The starting design was a 114-residue nanobody, modelled with its three CDR loops and a little of its framework against a mostly helical surface of Protein RADIALIS-like 4, from flowering plants (Mesangiospermae).

Target sequence, possibly a single domain of the protein: MASSSMSTSSWTAREDKQFEMALAKFDKDTPDRWQKIARAVGGKSTEEVKRHYELLLRDVNDIESGRYPQPRYRNTN

Starting nanobody, numbered sequentially rather than by an antibody scheme: QVQLVESGGGLVQVGGSLRLSCVVSGSAFSLNFVGWYRQAPGKRREMVADITLRGYTNYAGSVKGRFTISRDNAKKTSYLQMNNVKPEDTGVYYCRLTLLGDYWGQGTQVTVSS

Predicted structure:
């Protein structure tokens, strides 16, 4: 019987909107930054929010360096 | 190297309107969030508005309904439209890029007179 693995990225357009707004609003690297962002998104843990942020930065860095001409960050609704 | 240049500041009468611009050199603009901040004499610098990569916005309560932030990625420019200005809107206005880096402009003075 195959076991379930971790979700790779299951973010709705609403969650991505809330994530971007919260990420911009809570821009200081305080101990509670990620908790505040997760609370604003709803339905995501601090770890899931941190991972989403890391994926965003990777996509943005790849675009800046020319490795990926189109962003891989999910932006569909 | 990233440079942010604010413009459009000046003297404006109470109840009037003014539009600030922030032009960004280099490729960093479309990869970052844009924020507008202000600092009045004797006060701390405070957030006024910000706009994300996809154009979602946040506003300080004191400006909500009066100010509108926007961005034009093709022109690498952010605008802050200031309507129905009040004396408490007087200060130096700064644009800021965040997310990939953290960059500030030099500021533009806005003075609201009666």
């Amino acid at each position: 019987m195959a076991s379930s693995s971790m979700s790779t990225s299951s973010w709705t357009a609403r969650e991505d909107k809330q994530f971007e707004m919260a990420l911009a609003k809570f821009d200081k690297d305080t101990p509670d930054r990620w908790q505040k962002i997760a609370r604003a998104v709803g339905g995501k843990s601090t770890e899931e929010v941190k991972r989403h942020y890391e994926l965003l930065l990777r996509d943005v860095n790849d675009i800046e360096s020319g490795r990926y001409p189109q962003p891989r960050y999910r932006n569909t609704n | 190297q990233v440079q942010l240049v604010e413009s459009g500041g000046g003297l404006v009468q109470v109840g009037g309107s003014l539009r600030l611009s922030c032009v960004v050199s280099g490729s960093a603009f479309s990869l970052n969030f844009v924020g507008w901040y202000r600092q009045a004499p004797g006060k701390r610098r405070e957030m006024v508005a910000d706009i994300t990569l996809r154009g979602y916005t946040n506003y300080a309560g004191s400006v909500k309904g009066r100010f509108t932030i926007s961005r034009d990625n093709a022109k690498k420019t952010s605008y802050l439209q200031m309507n129905n200005v009040k004396p408490e809107d007087t200060g130096v206005y700064y644009c800021r890029l965040t997310l990939l880096g953290d960059y500030w402009g030099q500021g533009t003075q806005v003075t609201v007179s009666s």

In CDR1, Leu31 lay against the target's Val60, Ile63 and Glu64, and Phe33 covered its Leu23 and Ala24. CDR2 surrounded the target's Glu20 with Thr52, Leu53, Arg54 and Tyr56. In CDR3, Arg96 formed a salt bridge with the target's Asp27, while Leu99 and Leu100 rested along its helix from Leu56 to Glu64. All structures and binding effects described here were computed, and none was measured in a laboratory. Each mutant was made from the best design up to that point, called the parent, and compared with it.

The predicted outcome of F33W, in CDR1, was a large loss of binding. Phe33 had rested on the target's Leu23 and Ala24, and with tryptophan the nanobody could not be placed reliably. The larger ring may not have fitted this small nonpolar patch. The swap was dropped.

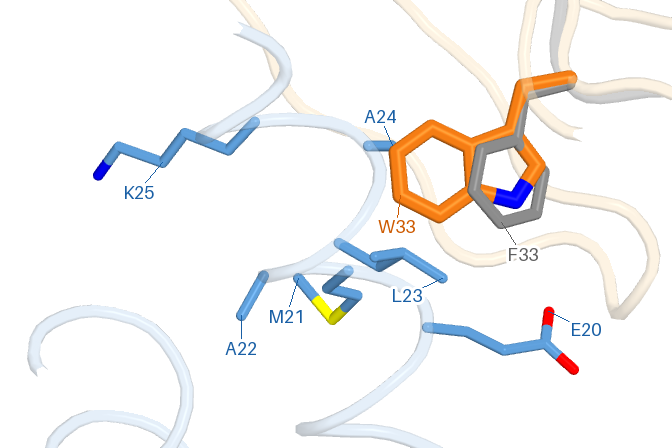
F33W overlaid on the parent's pose near target Leu23 and Ala24, with the old side chain gray, the new one orange and target residues blue. Here and below, any dashes link polar atoms that lie close in one sampled model; some don't hold up in repeat predictions, and the text doesn't count them.

According to the prediction, the CDR3 mutant L100F bound far worse than the parent. Leu100 had lain across the target's Val60, Asn61 and Glu64, whereas the mutant had no dependable binding mode. Phenylalanine is also hydrophobic, so shape probably mattered. Leucine stayed.

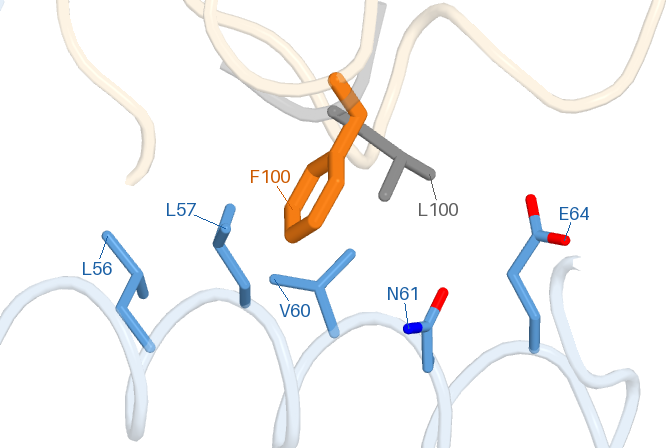
L100F beside target Leu57, Val60, Asn61 and Glu64.

With L100N at the same position, modelled binding deteriorated sharply, and the nanobody's placement was again uncertain. Asparagine is close to leucine in size but polar, and presumably made a poor cover for the target's Val60. It too was discarded.

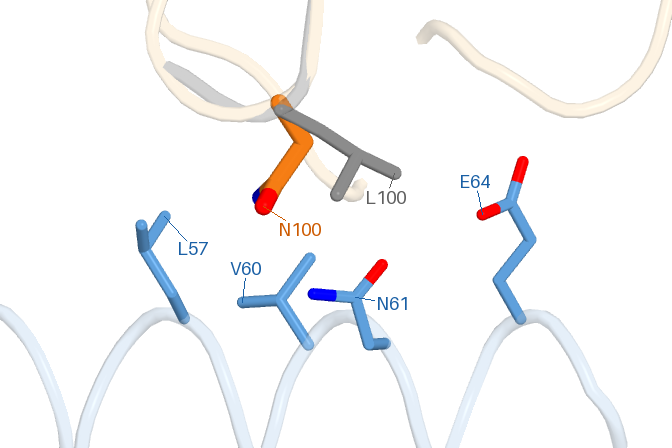
L100N overlaid on the parent's pose, with target Leu57, Val60, Asn61 and Glu64.

Introducing T52K+R54I into CDR2 brought a steep decline in expected binding. Thr52 had hydrogen-bonded to the target's Glu20, and Arg54 had formed a salt bridge with it. No convincing complex emerged without them. Disturbing the partners of that carboxylate was a likely cause, though neither swap could be blamed alone, and both were dropped.

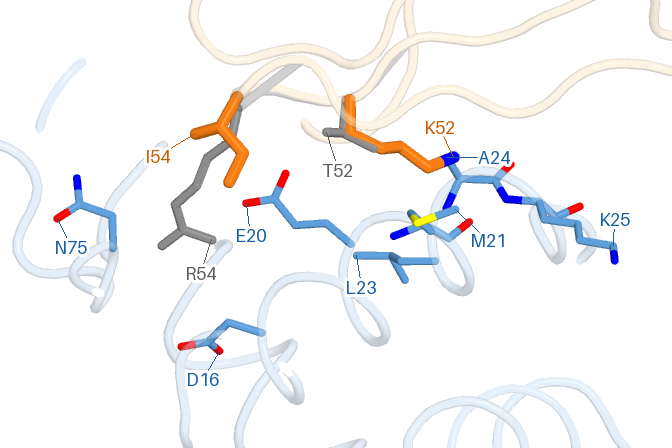
T52K+R54I overlaid on the parent's pose, near target Asp16, Glu20 and Asn75.

For N58Y, in CDR2, the computed change in binding was a large decrease. Asn58 had made a hydrogen bond to the backbone of the target's Met21, which the much longer tyrosine may have been unable to reproduce. The mutant's position was too uncertain to check this, and the parent stood.

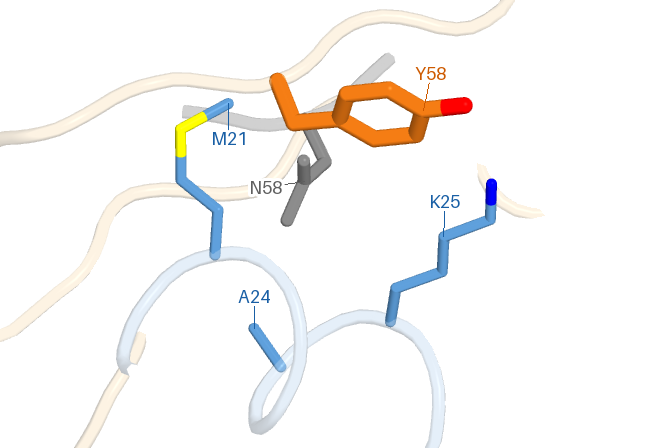
N58Y beside target Met21, Ala24 and Lys25.

The outcome of A28S, in CDR1, was a predicted gain in binding. Ala28 had made no lasting contact, while serine just reached the target's Glu64. A hydroxyl suits an acidic neighbour, although so light a touch hardly explained the gain. This mutant became the parent.

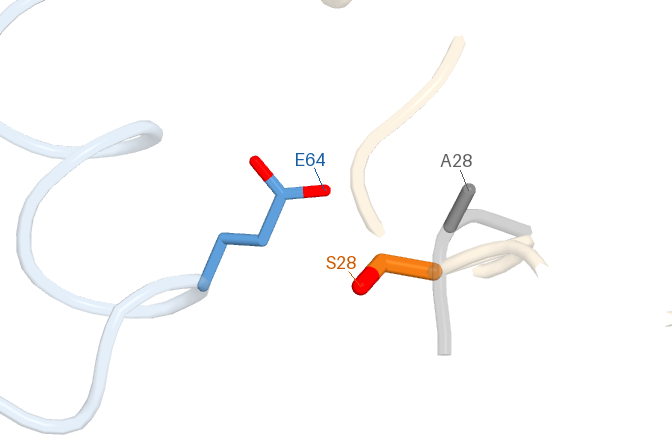
A28S beside target Glu64.

The F33L mutant was predicted to bind far worse than the new parent and was set aside. No trustworthy arrangement replaced the one in which Phe33 covered the target's Leu23 and Ala24. As both a smaller and a larger hydrophobic residue had fared badly, the site seemed to need the phenyl ring's particular shape.

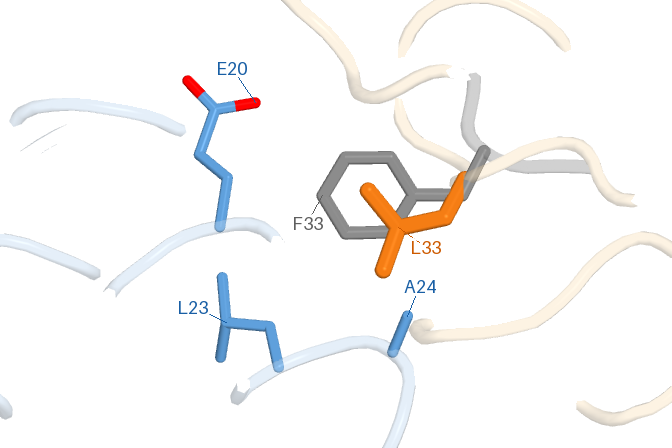
F33L with target Glu20, Leu23 and Ala24.

For S30R+N58L, spanning CDR1 and CDR2, computed binding deteriorated. Arg30 grazed the target's Ile63, where serine had made no regular contact, and the binder's Arg54 settled against the target's Tyr73. Leu58 still leaned on the target's Met21 but lacked the amide that had hydrogen-bonded to its backbone. That loss was a plausible cause, consistent with N58Y, though the pairing left it unproven. The pair was not kept.

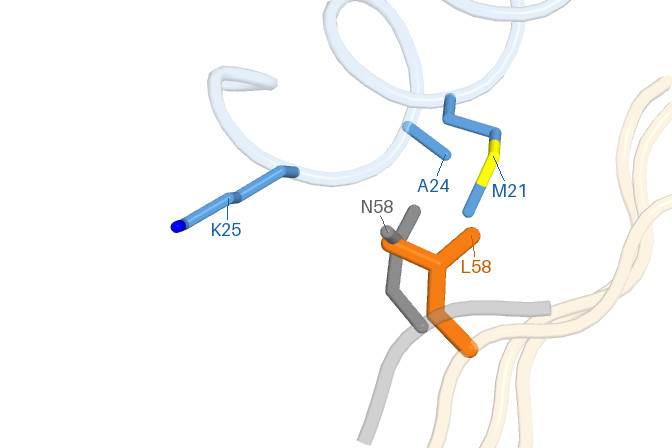
N58L with target Met21, Ala24 and Lys25.

Putting in F33T+T98G gave a severe decline in predicted binding, and the parent was retained. The CDR1 ring over the target's Leu23 and Ala24 was gone, and no reliable complex was found. Thr98 in CDR3 had not been a steady contact, but glycine there could have loosened the loop, so either swap may have contributed.

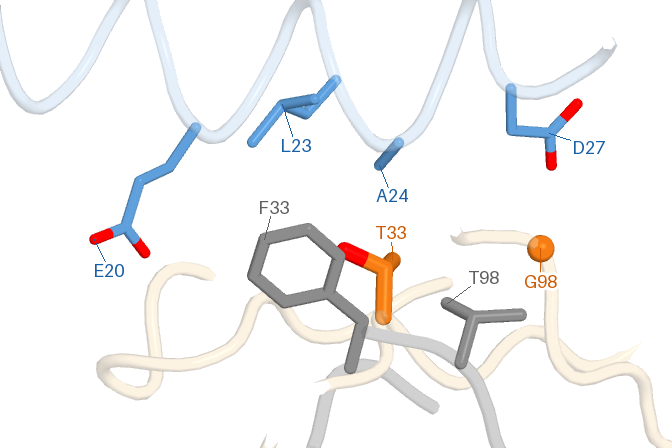
F33T+T98G near target Glu20, Leu23, Ala24 and Asp27.

The modelled change for S30R+L31T, both in CDR1, was an increase in binding. Thr31 kept leucine's contacts with the target's Val60, Ile63 and Glu64 and added a hydrogen bond to Glu64. With both a methyl and a hydroxyl, threonine suits a spot where nonpolar surface meets a charge. Arg30, unlike serine, brushed the target's Ile63 and Pro69. Elsewhere, the binder's Arg54 and Leu99 gained contact with the target's Tyr73 and Val60, respectively. Both swaps were carried forward.

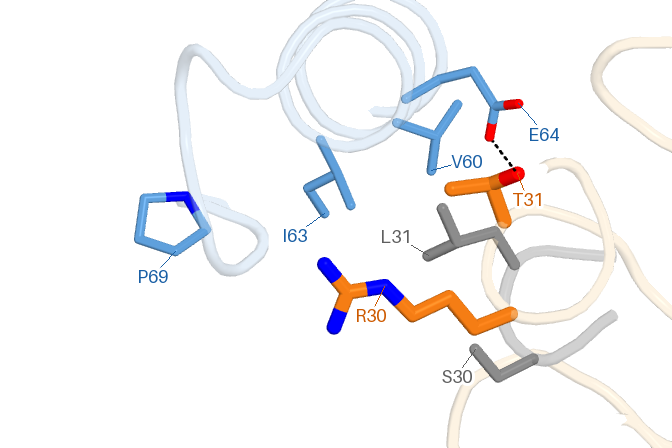
S30R+L31T with target Val60, Ile63, Glu64 and Pro69.

T57M+L99I resulted in a predicted loss of binding. In CDR2, Met57 only skimmed the target's Met21, as threonine had. In CDR3, Ile99 held the target's Leu56 and Leu57 but lost Val60, perhaps because isoleucine branches closer to the backbone. New contacts from the binder's Ser28 to target Glu64 and from its Phe33 to target Glu20 apparently did not compensate. Neither swap was tested alone, and neither was kept.

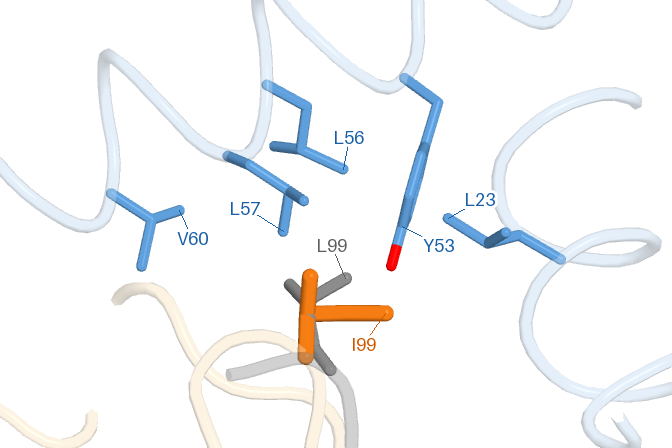
L99I among target Tyr53, Leu56, Leu57 and Val60.

By the prediction, the L99F mutant bound far worse than the parent. Phenylalanine kept leucine's contacts with the target's Leu56, Leu57 and Val60 and even reached Tyr53, so the contacts did not explain the loss. The rigid ring may have fitted less comfortably than leucine, which remained in place.

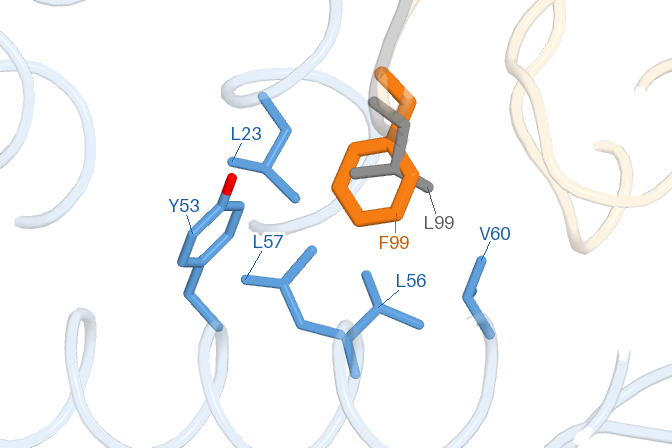
L99F among target Tyr53, Leu56, Leu57 and Val60.

With T31L, which restored the original CDR1 residue, expected binding weakened. Leucine still met the target's Val60, Ile63 and Glu64 but could not supply the hydrogen bond to Glu64. The binder's Leu99 also lost target Val60, while its Asp50 gained target Ala24. Because Arg30 was unchanged, this mutant isolated a benefit of Thr31, probably from its hydroxyl. Threonine stayed.

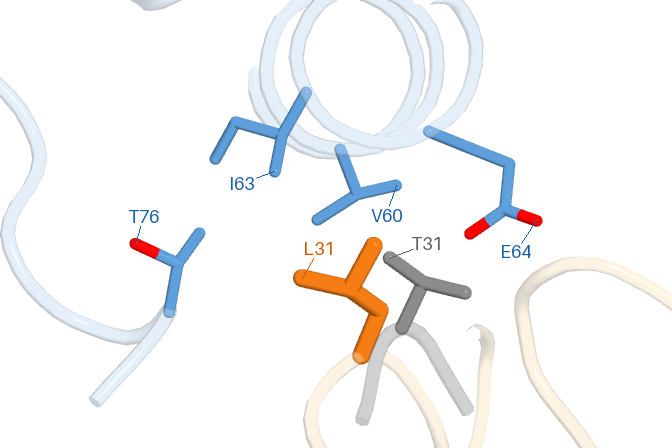
T31L with target Val60, Ile63 and Glu64.

Introducing R54Y into CDR2 led to a decline in computed binding. Tyrosine preserved the backbone hydrogen bond to the target's Glu20 and lay against its Glu20, Arg72 and Tyr73, but the salt bridge was gone, and the binder's Leu99 slipped off target Val60. Charge pairing seemed to be worth more here than added aromatic surface, and arginine was retained.

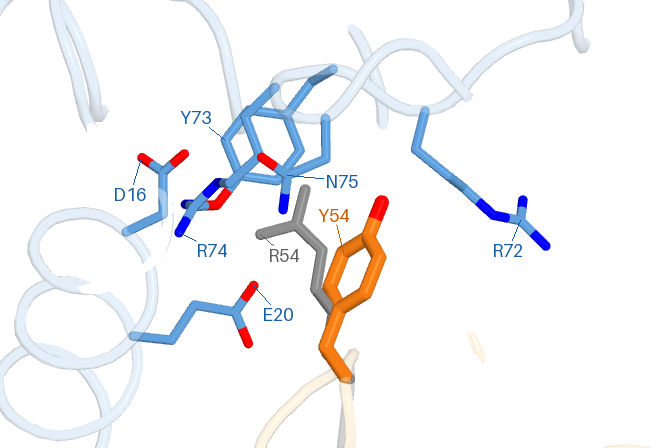
R54Y near target Glu20, Arg72, Tyr73 and Arg74.

For N32H, in CDR1, the predicted change was an increase in binding. Asn32 had had no consistent partner, whereas histidine lightly touched the target's Glu64, and the binder's Ser28 gained a backbone hydrogen bond to that residue. The benefit may have been indirect, through the way the loop was seated. This mutant became the parent.

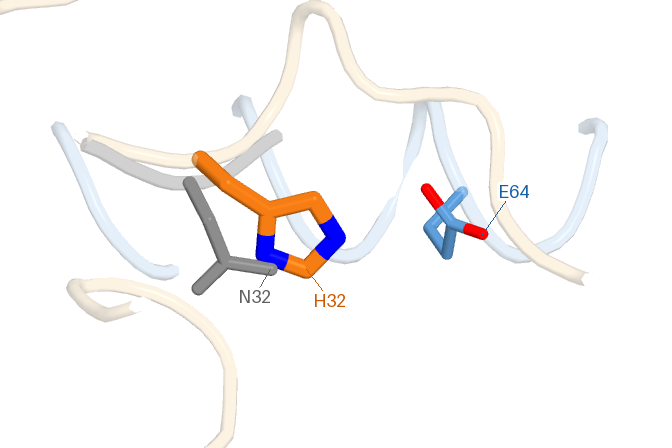
N32H beside target Glu64.

The outcome of S28T+Y56N was no real change in predicted binding. In CDR1, Thr28 kept serine's hydrogen bonds to the target's Glu64 and also pressed against it. In CDR2, the smaller Asn56 kept tyrosine's contacts with the target's Lys17 and Met21 but lost Glu20. The swaps may each have been neutral or may have cancelled out, and the parent was kept.

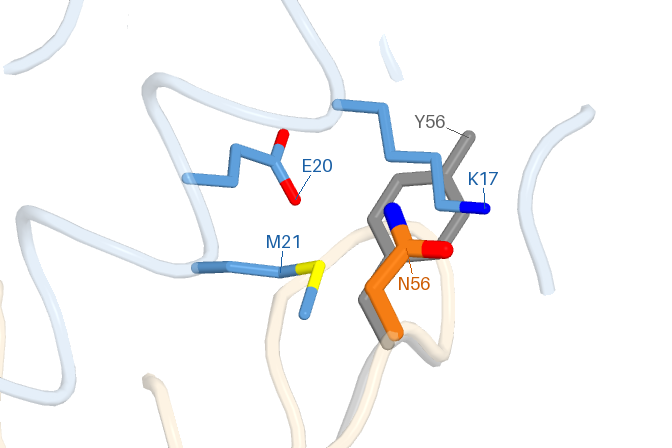
Y56N with target Lys17, Glu20 and Met21.

The best design overall carried A28S+S30R+L31T+N32H, all in CDR1, and was predicted to bind far better than the starting nanobody, with a confidently modelled interface.

Final sequence: QVQLVESGGGLVQVGGSLRLSCVVSGSSFRTHFVGWYRQAPGKRREMVADITLRGYTNYAGSVKGRFTISRDNAKKTSYLQMNNVKPEDTGVYYCRLTLLGDYWGQGTQVTVSS

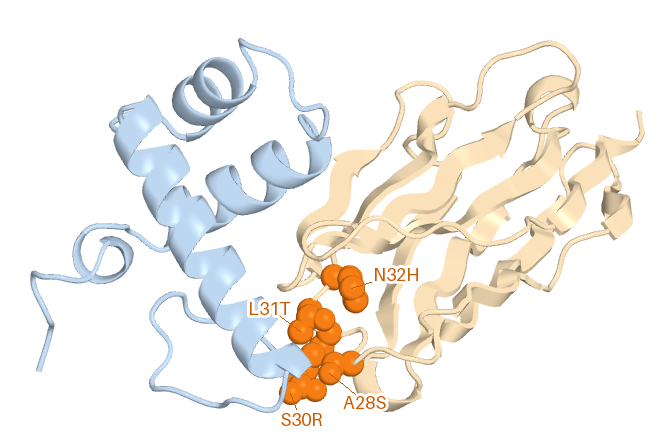
The whole final complex, with the target pale blue, the binder pale orange and the side chains that differ from the start as orange spheres.

Taken together, the predictions favored small hydroxyl-bearing residues at binder positions 28 and 31, hydrogen-bonding to the target's Glu64, with His32 alongside. Arg30 was carried along without a demonstrated benefit of its own. Around the target's Glu20 they favored the binder's positively charged Arg54, accompanied by hydrogen bonds from Thr52 and the Leu53 backbone, and at the backbone of target Met21 they favored the short amide of Asn58. The salt bridge from binder Arg96 to target Asp27 persisted but was never tested.

On the nonpolar surfaces, the predictions favored a close match in shape: binder Phe33 over the target's Leu23 and Ala24, and binder Leu99 and Leu100 along its Leu56, Leu57 and Val60. They argued against resizing Phe33, placing an aromatic ring at 99 or 100, making 100 polar, or giving up the charge at 54 or the hydrogen bond at 58.